# Mutating a minibinder against ribosomal-protein-alanine N-acetyltransferase

The target was ribosomal-protein-alanine N-acetyltransferase from Prolixibacteraceae.

Target sequence: MEENQLVPAQKSDLKEIFELEQLCFDAEAFTRRQLRYLLSQAKGYFLLRRQESRISAFMILLKKKNSSGMRLYSIAVNPRFRGQGLGRIMLAEALKRAAADGFKYLTLEVSEENKPAVTLYLQQGFEVFGERRAYYKNGSTALLMRKAVGKSPEPLPNGL

Starting binder: MVKYVPDSRGDEIADQFEELPTEYFQREATKIFIALFEDIAEDIEESSSDEEREELKQELRELIGDFEEFVEKYIL

This is the structural model for those sequences.
Amino acid sequence: MEENQLVPAQKSDLKEIFELEQLCFDAEAFTRRQLRYLLSQAKGYFLLRRQESRISAFMILLKKKNSSGMRLYSIAVNPRFRGQGLGRIMLAEALKRAAADGFKYLTLEVSEENKPAVTLYLQQGFEVFGERRAYYKNGSTALLMRKAVGKSPEPLPNGL
Amino acid sequence: MVKYVPDSRGDEIADQFEELPTEYFQREATKIFIALFEDIAEDIEESSSDEEREELKQELRELIGDFEEFVEKYIL
Repeated sequence: MEENQLVPAQKSDLKEIFELEQLCFDAEAFTRRQLRYLLSQAKGYFLLRRQESRISAFMILLKKKNSSGMRLYSIAVNPRFRGQGLGRIMLAEALKRAAADGFKYLTLEVSEENKPAVTLYLQQGFEVFGERRAYYKNGSTALLMRKAVGKSPEPLPNGL
Repeated sequence: MVKYVPDSRGDEIADQFEELPTEYFQREATKIFIALFEDIAEDIEESSSDEEREELKQELRELIGDFEEFVEKYIL
């Protein structure tokens, strides 16, 4: 098994994915049946990577027909493996796939209260293009962010 | 870090089928539910512990609820 690569998640990963989802998101965690749908039926990509035989990160990208943007549905980084730039690595792959599939943008929703994440996305060239008030269960506002894709040079082989 | 929050399973599926004919969406979404029911049933059959089996049975009950909601909103 090759570790440190992003690979498609498999049905056999569902239990471990669900456990990591609950660990990372708590109240906003997807249910097992939602993850089952996203893994097996939704149109897009469900990718993960492993380190030390554990899932170190996963992400979910969804394609919406007739949309200019691919949606970054979720990124989860296993707390055991934080501090390695995994979020940036995952984001770079998401941008690459959005461009390869002909989308104009990569879009995402993030809590305005998550200042570190918002700062990271702004530094990575995302812009705020809207908001949705009371979007999350705790009543917080989601910022709608996007980054244009398409004409960037190919990613370096060893990534960042 | 990022999280999309759909209102329902039917709405989540509908989001991916926007601008398609209604009858096409109804048929394709129904096929998706059928596939999900089959997938859960297979996992129940293959489960190795009573705890896991009960978790899967609860998941199945909830998926049935999702399907009833879908039928109410998008078919009836």

All structures and effects on binding described here were computed, so they are plausible estimates rather than measurements.

## Round 1: I13R+L36P

The I13R+L36P variant was predicted to fall far short of the starting design, which remained the incumbent. Binder Ile13 had rested against target Tyr37, and binder Leu36 against target Arg36, Tyr37 and Gln41. The variant could not be placed reliably. Proline may have distorted helix 2, but the two mutations' effects could not be separated.

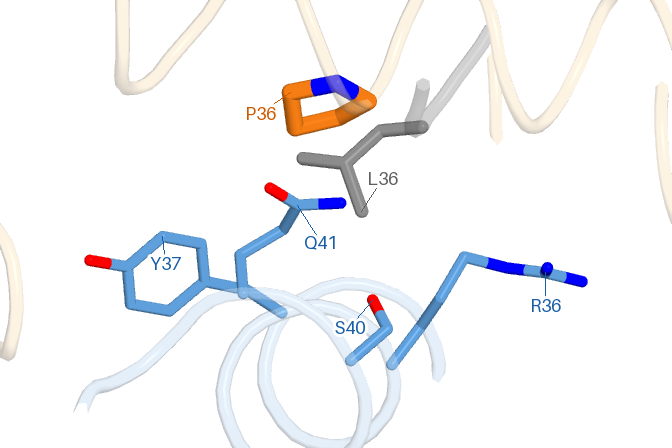
L36P, with the old side chain in gray, the new in orange, and target Arg36, Tyr37, Ser40 and Gln41 in blue. Each close-up shows one of several predicted models, with close polar atoms joined by dashes; the text follows the consensus of the predictions, so the two can differ.

## Round 2: L56M

For L56M, the computed verdict was destabilizing for binding, and it was dropped. In helix 3, binder Leu56 had grazed target Arg32 and Arg36, while methionine brushed only Arg32. Elsewhere, binder Val2 lost touch with target Ile75. These small changes offered no clear explanation.

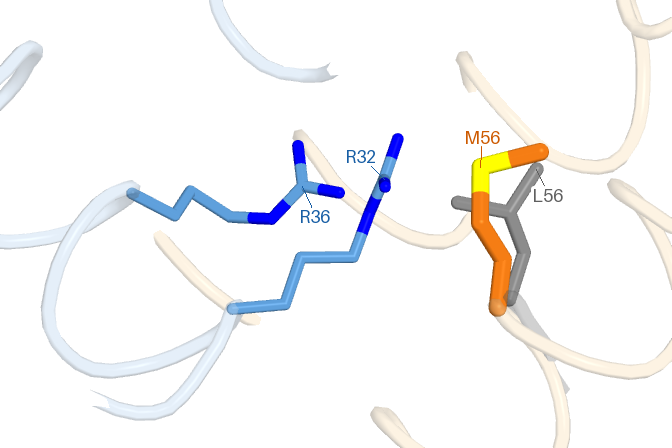
L56M beside target Arg32 and Arg36.

## Round 3: E12Q+Q16P

Predicted engagement of the target waned with E12Q+Q16P, so the incumbent stayed. In helix 1, binder Glu12 had hydrogen-bonded to target Tyr73, and binder Gln16 to target Tyr37 and the backbone of Lys43 and Lys63. These bonds disappeared and the binder shifted. Proline lacks the backbone NH that a helix relies on, making it a plausible cause.

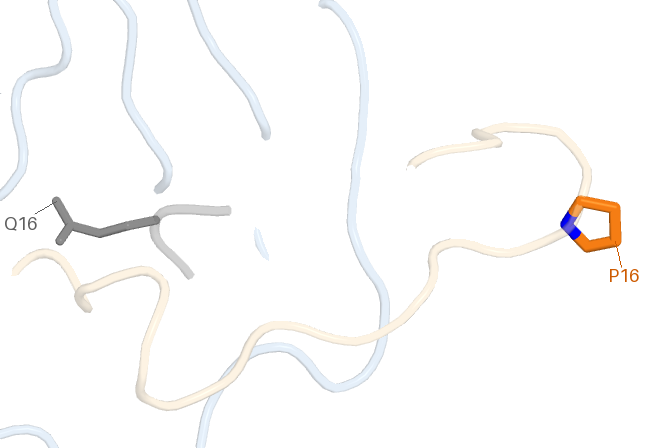
Q16P, with the old binder laid onto the new pose and no target residue near enough to draw.

## Round 4: E62T

The E62T variant underperformed the incumbent by a wide predicted margin and was discarded. Binder Glu62, in helix 3, had formed a salt bridge with target Arg33, and the variant had no dependable pose. Threonine is shorter, uncharged and less suited to helices, any of which could have mattered.

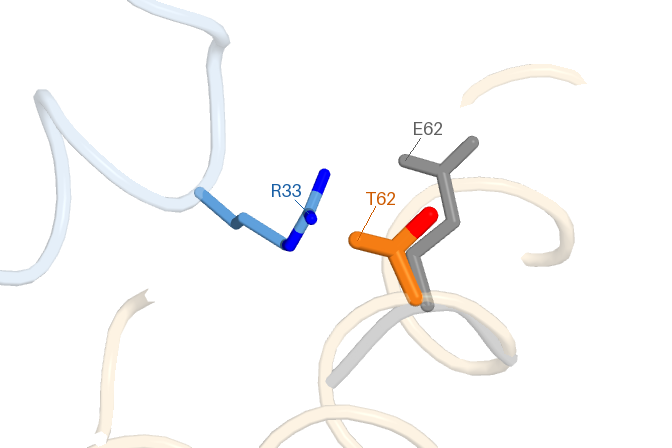
E62T near target Arg33, with the variant laid onto the earlier design's pose.

## Round 5: L36A+E42Q

L36A+E42Q was modelled as destabilizing for binding and was set aside. Binder Ala36 no longer reached target Arg36, Tyr37 or Gln41, and binder Gln42 gave up the salt bridge to target Lys11. Helix 2 thus lost both nonpolar contact and a charge pair, and either could have been responsible.

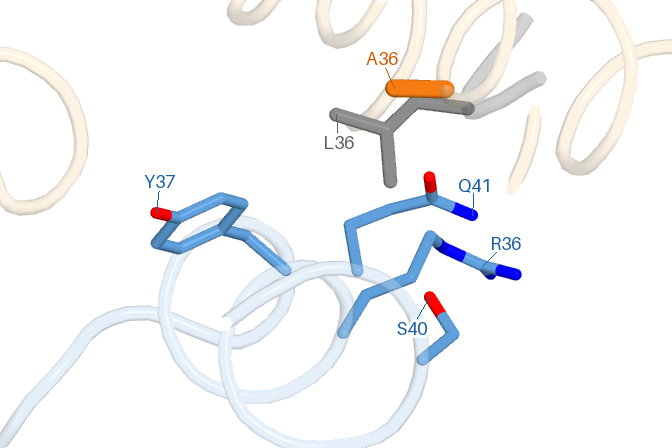
L36A opposite target Arg36, Tyr37, Ser40 and Gln41.

## Round 6: V2A+R9L

With V2A+R9L, predicted engagement intensified greatly, and this variant became the incumbent. In the binder's N-terminal loop, Ala2 kept valine's contacts with target Leu72 and Leu108 while its backbone gained hydrogen bonds to target Ile75 and Tyr121. The smaller side chain perhaps let the main chain settle closer.

In helix 1, binder Leu9 still lay against target Gln34 and Tyr37, but without arginine's positive charge beside target Arg33. Relieving that repulsion may also have helped, though neither mutation was tested alone.

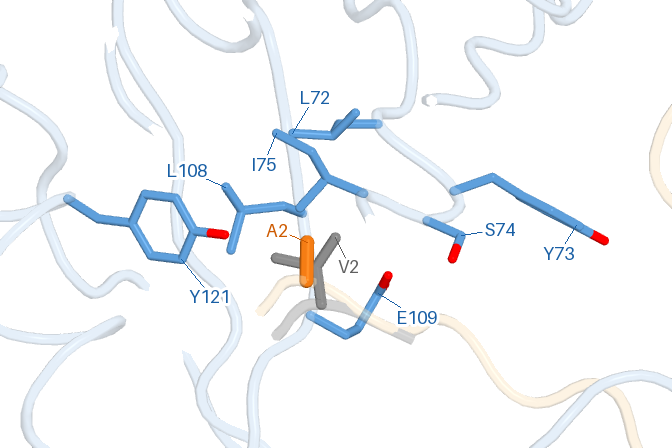
V2A among target Leu72, Ile75, Leu108 and Tyr121.

## Round 7: D15E+D66I

The D15E+D66I variant was predicted to underperform the new incumbent and was not kept. Binder Asp15 had paired with target Lys64 and Arg71, whereas glutamate held only Lys64. Binder Ile66 still touched target Arg33 but could not replace aspartate's salt bridge. Binder Gln16 also lost its bonds to the target backbone, so several polar losses may have added up.

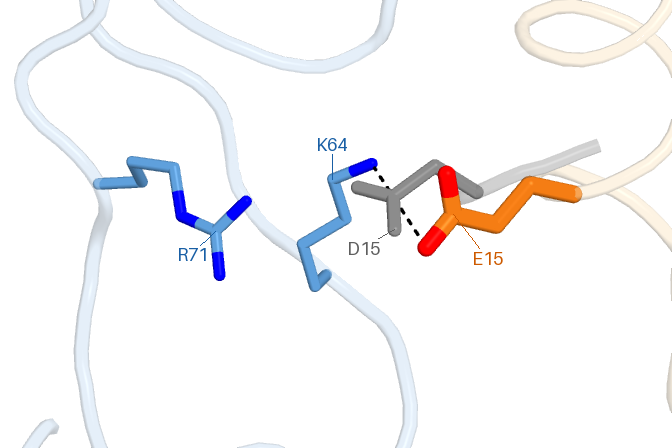
D15E with target Lys64 and Arg71.

## Round 8: E19G+A41I

The computed verdict on E19G+A41I was stabilizing for binding, and both mutations were carried forward. Before and after, binder loop position 19 only skimmed target Asn66, and position 41 in helix 2 made no lasting target contact. Binder Leu20 newly met target Lys65, perhaps because glycine loosened the loop, but the mutated residues' own contacts did not explain the gain.

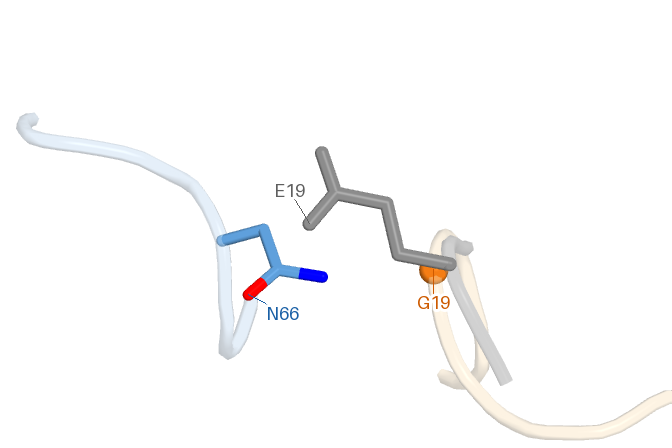
E19G near target Asn66.

## Round 9: E12Q+E23D

Predicted engagement persisted essentially unchanged with E12Q+E23D, and the incumbent stood. At binder position 12, glutamine hydrogen-bonded to target Tyr73 instead of Gln34 and reached target Leu38. Binder position 23 stayed clear of the interface. A negative charge at position 12 therefore seemed dispensable, which further implicated the proline in round 3.

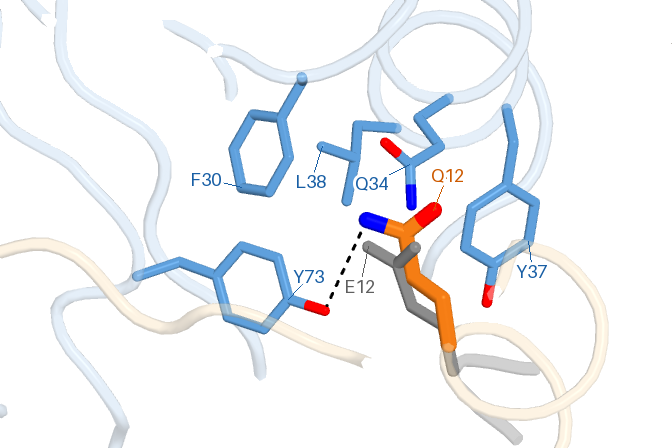
E12Q among target Phe30, Gln34, Tyr37, Leu38 and Tyr73.

## Round 10: D15E

D15E alone was predicted to perform like the incumbent and was not adopted. The longer binder side chain kept the salt bridge to target Arg71 and lost the one to Lys64. This tolerance pointed toward D66I as the liability in round 7, although the background had since changed.

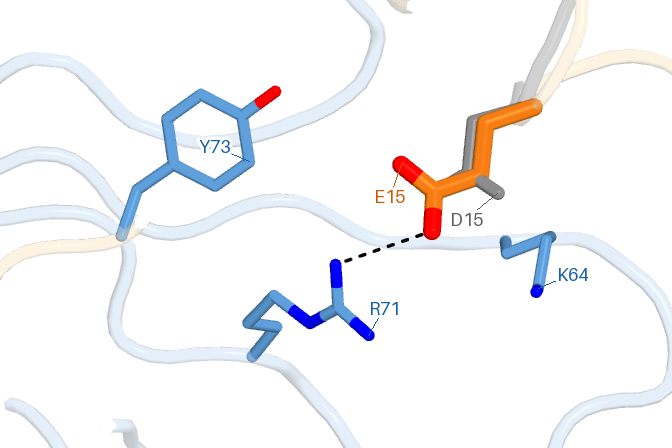
D15E with target Lys64, Arg71 and Tyr73.

## Round 11: K3D

K3D was modelled as roughly neutral for binding, and lysine was retained. Binder Lys3 had formed a salt bridge with target Glu21, where aspartate now set like charges together. Contacts with target Phe25 and Phe30 survived. Binder Ala2 lost its hydrogen bonds, but binder Tyr4 and Val5 gained contacts, so the loop may have compensated by rearranging.

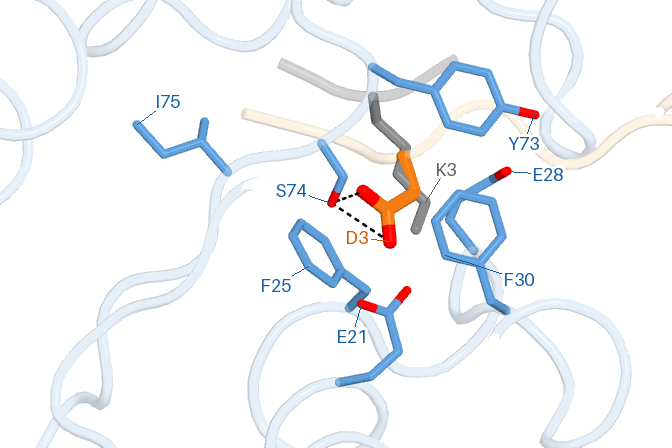
K3D near target Glu21, Phe25, Phe30 and Ser74.

## Round 12: I40K

Predicted engagement waned sharply with I40K, which was rejected. Binder Ile40, in helix 2, had leaned against target Arg36, while lysine found no stable partner. Nearby, binder Glu42 lost its salt bridge to target Lys11. A positive side chain was probably a poor match for this basic patch.

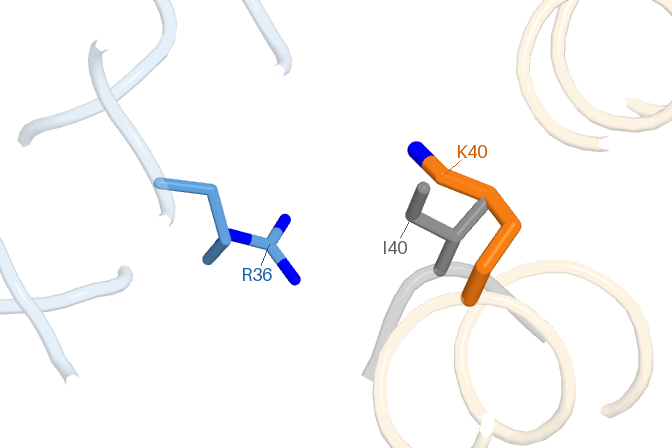
I40K beside target Arg36.

## Round 13: I40E

The I40E variant was predicted to trail far behind the incumbent and was dropped. Binder Glu40 formed salt bridges with target Arg32 and Arg36, but binder Glu42 and Asp43 lost theirs to target Lys11. Since both charges fared badly at position 40, isoleucine's nonpolar bulk was probably what counted. New salt bridges did not guarantee a better design.

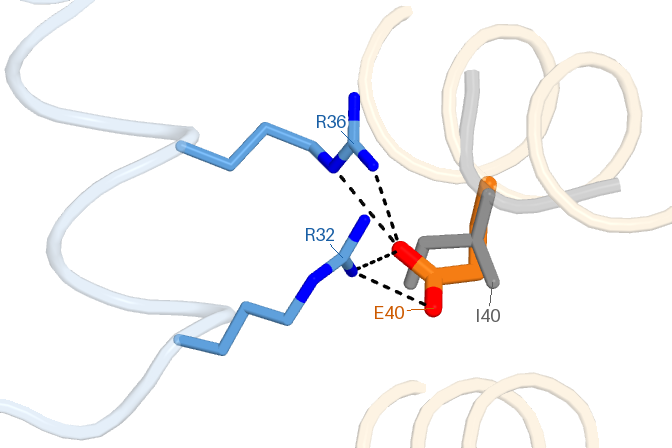
I40E with target Arg32 and Arg36.

## Round 14: M1I+D43Y

For M1I+D43Y, the computed verdict was destabilizing for binding, and neither mutation was kept. Binder Ile1 preserved methionine's contacts with target Ile75 and Tyr121 and added a backbone hydrogen bond to Ile75. Binder Tyr43 bonded to the backbone of target Lys11 but forfeited aspartate's salt bridges to Lys11 and Arg36, which seemed the likelier cost.

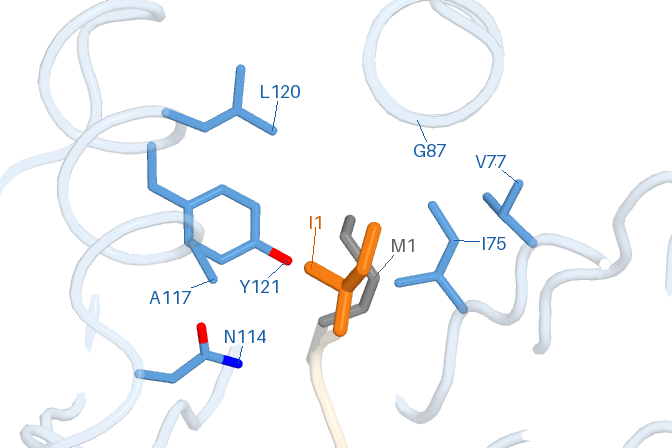
M1I near target Ile75, Leu120 and Tyr121.

## Round 15: E12M

Predicted engagement intensified with E12M, and the variant became the incumbent. Binder Glu12 had hydrogen-bonded to target Gln34 and touched Tyr37 and Tyr73. Methionine nestled against all three and also reached target Phe30 and Leu38. A flexible, nonpolar side chain apparently suited this largely aromatic pocket better than glutamate or glutamine.

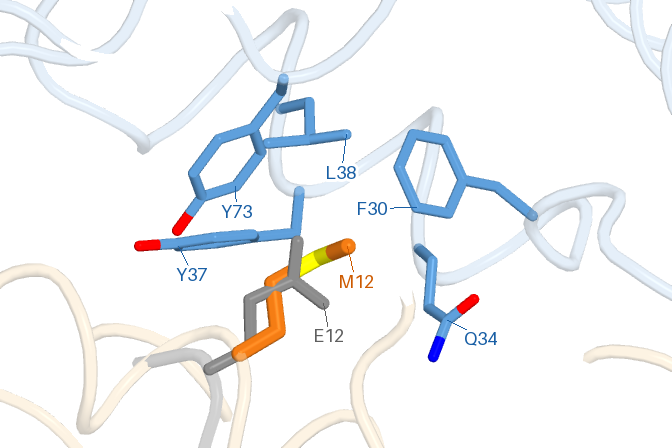
E12M among target Phe30, Gln34, Tyr37, Leu38 and Tyr73.

## Round 16: L20D+L36P

The L20D+L36P variant was predicted to underperform the incumbent severely and was discarded. Binder Asp20 turned leucine's contact with target Lys65 into a salt bridge and hydrogen-bonded to target Asn66. Binder Pro36, however, lost target Tyr37 and Gln41 and scarcely reached Arg36. As in round 1, proline was a likely cause but was not isolated.

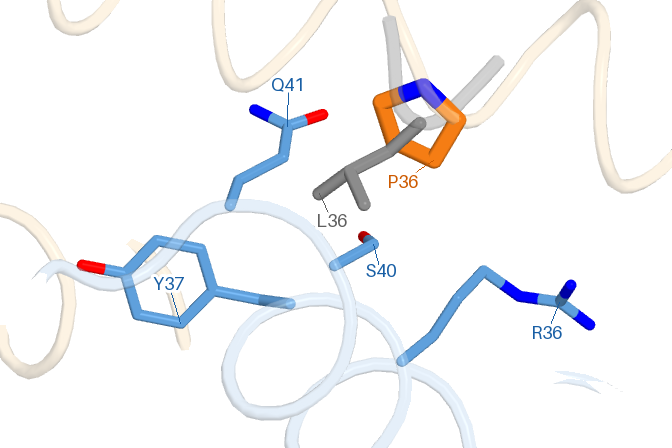
L36P opposite target Arg36, Tyr37, Ser40 and Gln41.

## What this target wants from a binder

The best design overall came from round 15. It carried V2A+R9L+E12M+E19G+A41I and was predicted to bind far better than the start.

Final binder: MAKYVPDSLGDMIADQFEGLPTEYFQREATKIFIALFEDIIEDIEESSSDEEREELKQELRELIGDFEEFVEKYIL

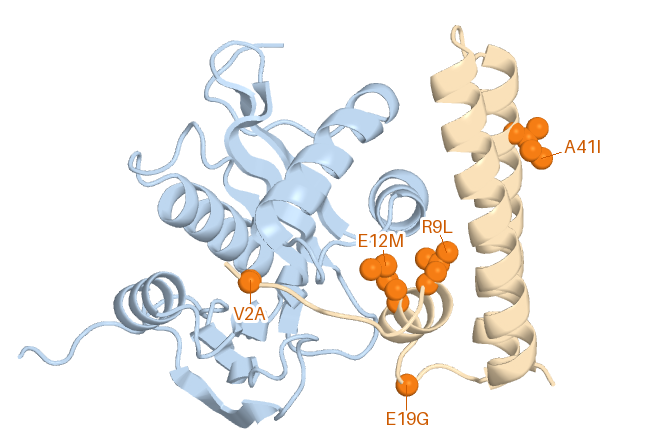
The whole final complex, with the target in pale blue, the binder in pale orange and the side chains that differ from the start as orange spheres.

The predictions favored an N-terminal binder loop whose backbone bonded to target Tyr73, Ile75 and Glu109. Small alanine at binder position 2 did well together with uncharged leucine at 9. They also favored nonpolar side chains along the target helix bearing Arg36 and Tyr37, most clearly binder Met12 and Ile40, and probably Leu36. Gly19 and Ile41 helped the binder as a pair, for uncertain reasons.

Around this core, the favored designs matched basic target residues with acids: binder Glu62 and Asp66 faced target Arg33, binder Asp39 and Asp43 faced target Lys11 and Arg36, and either acid at binder position 15 could pair with target Arg71. The predictions argued against prolines in the interface helices, either charge at binder position 40, and removing the acids that met the target's basic patch.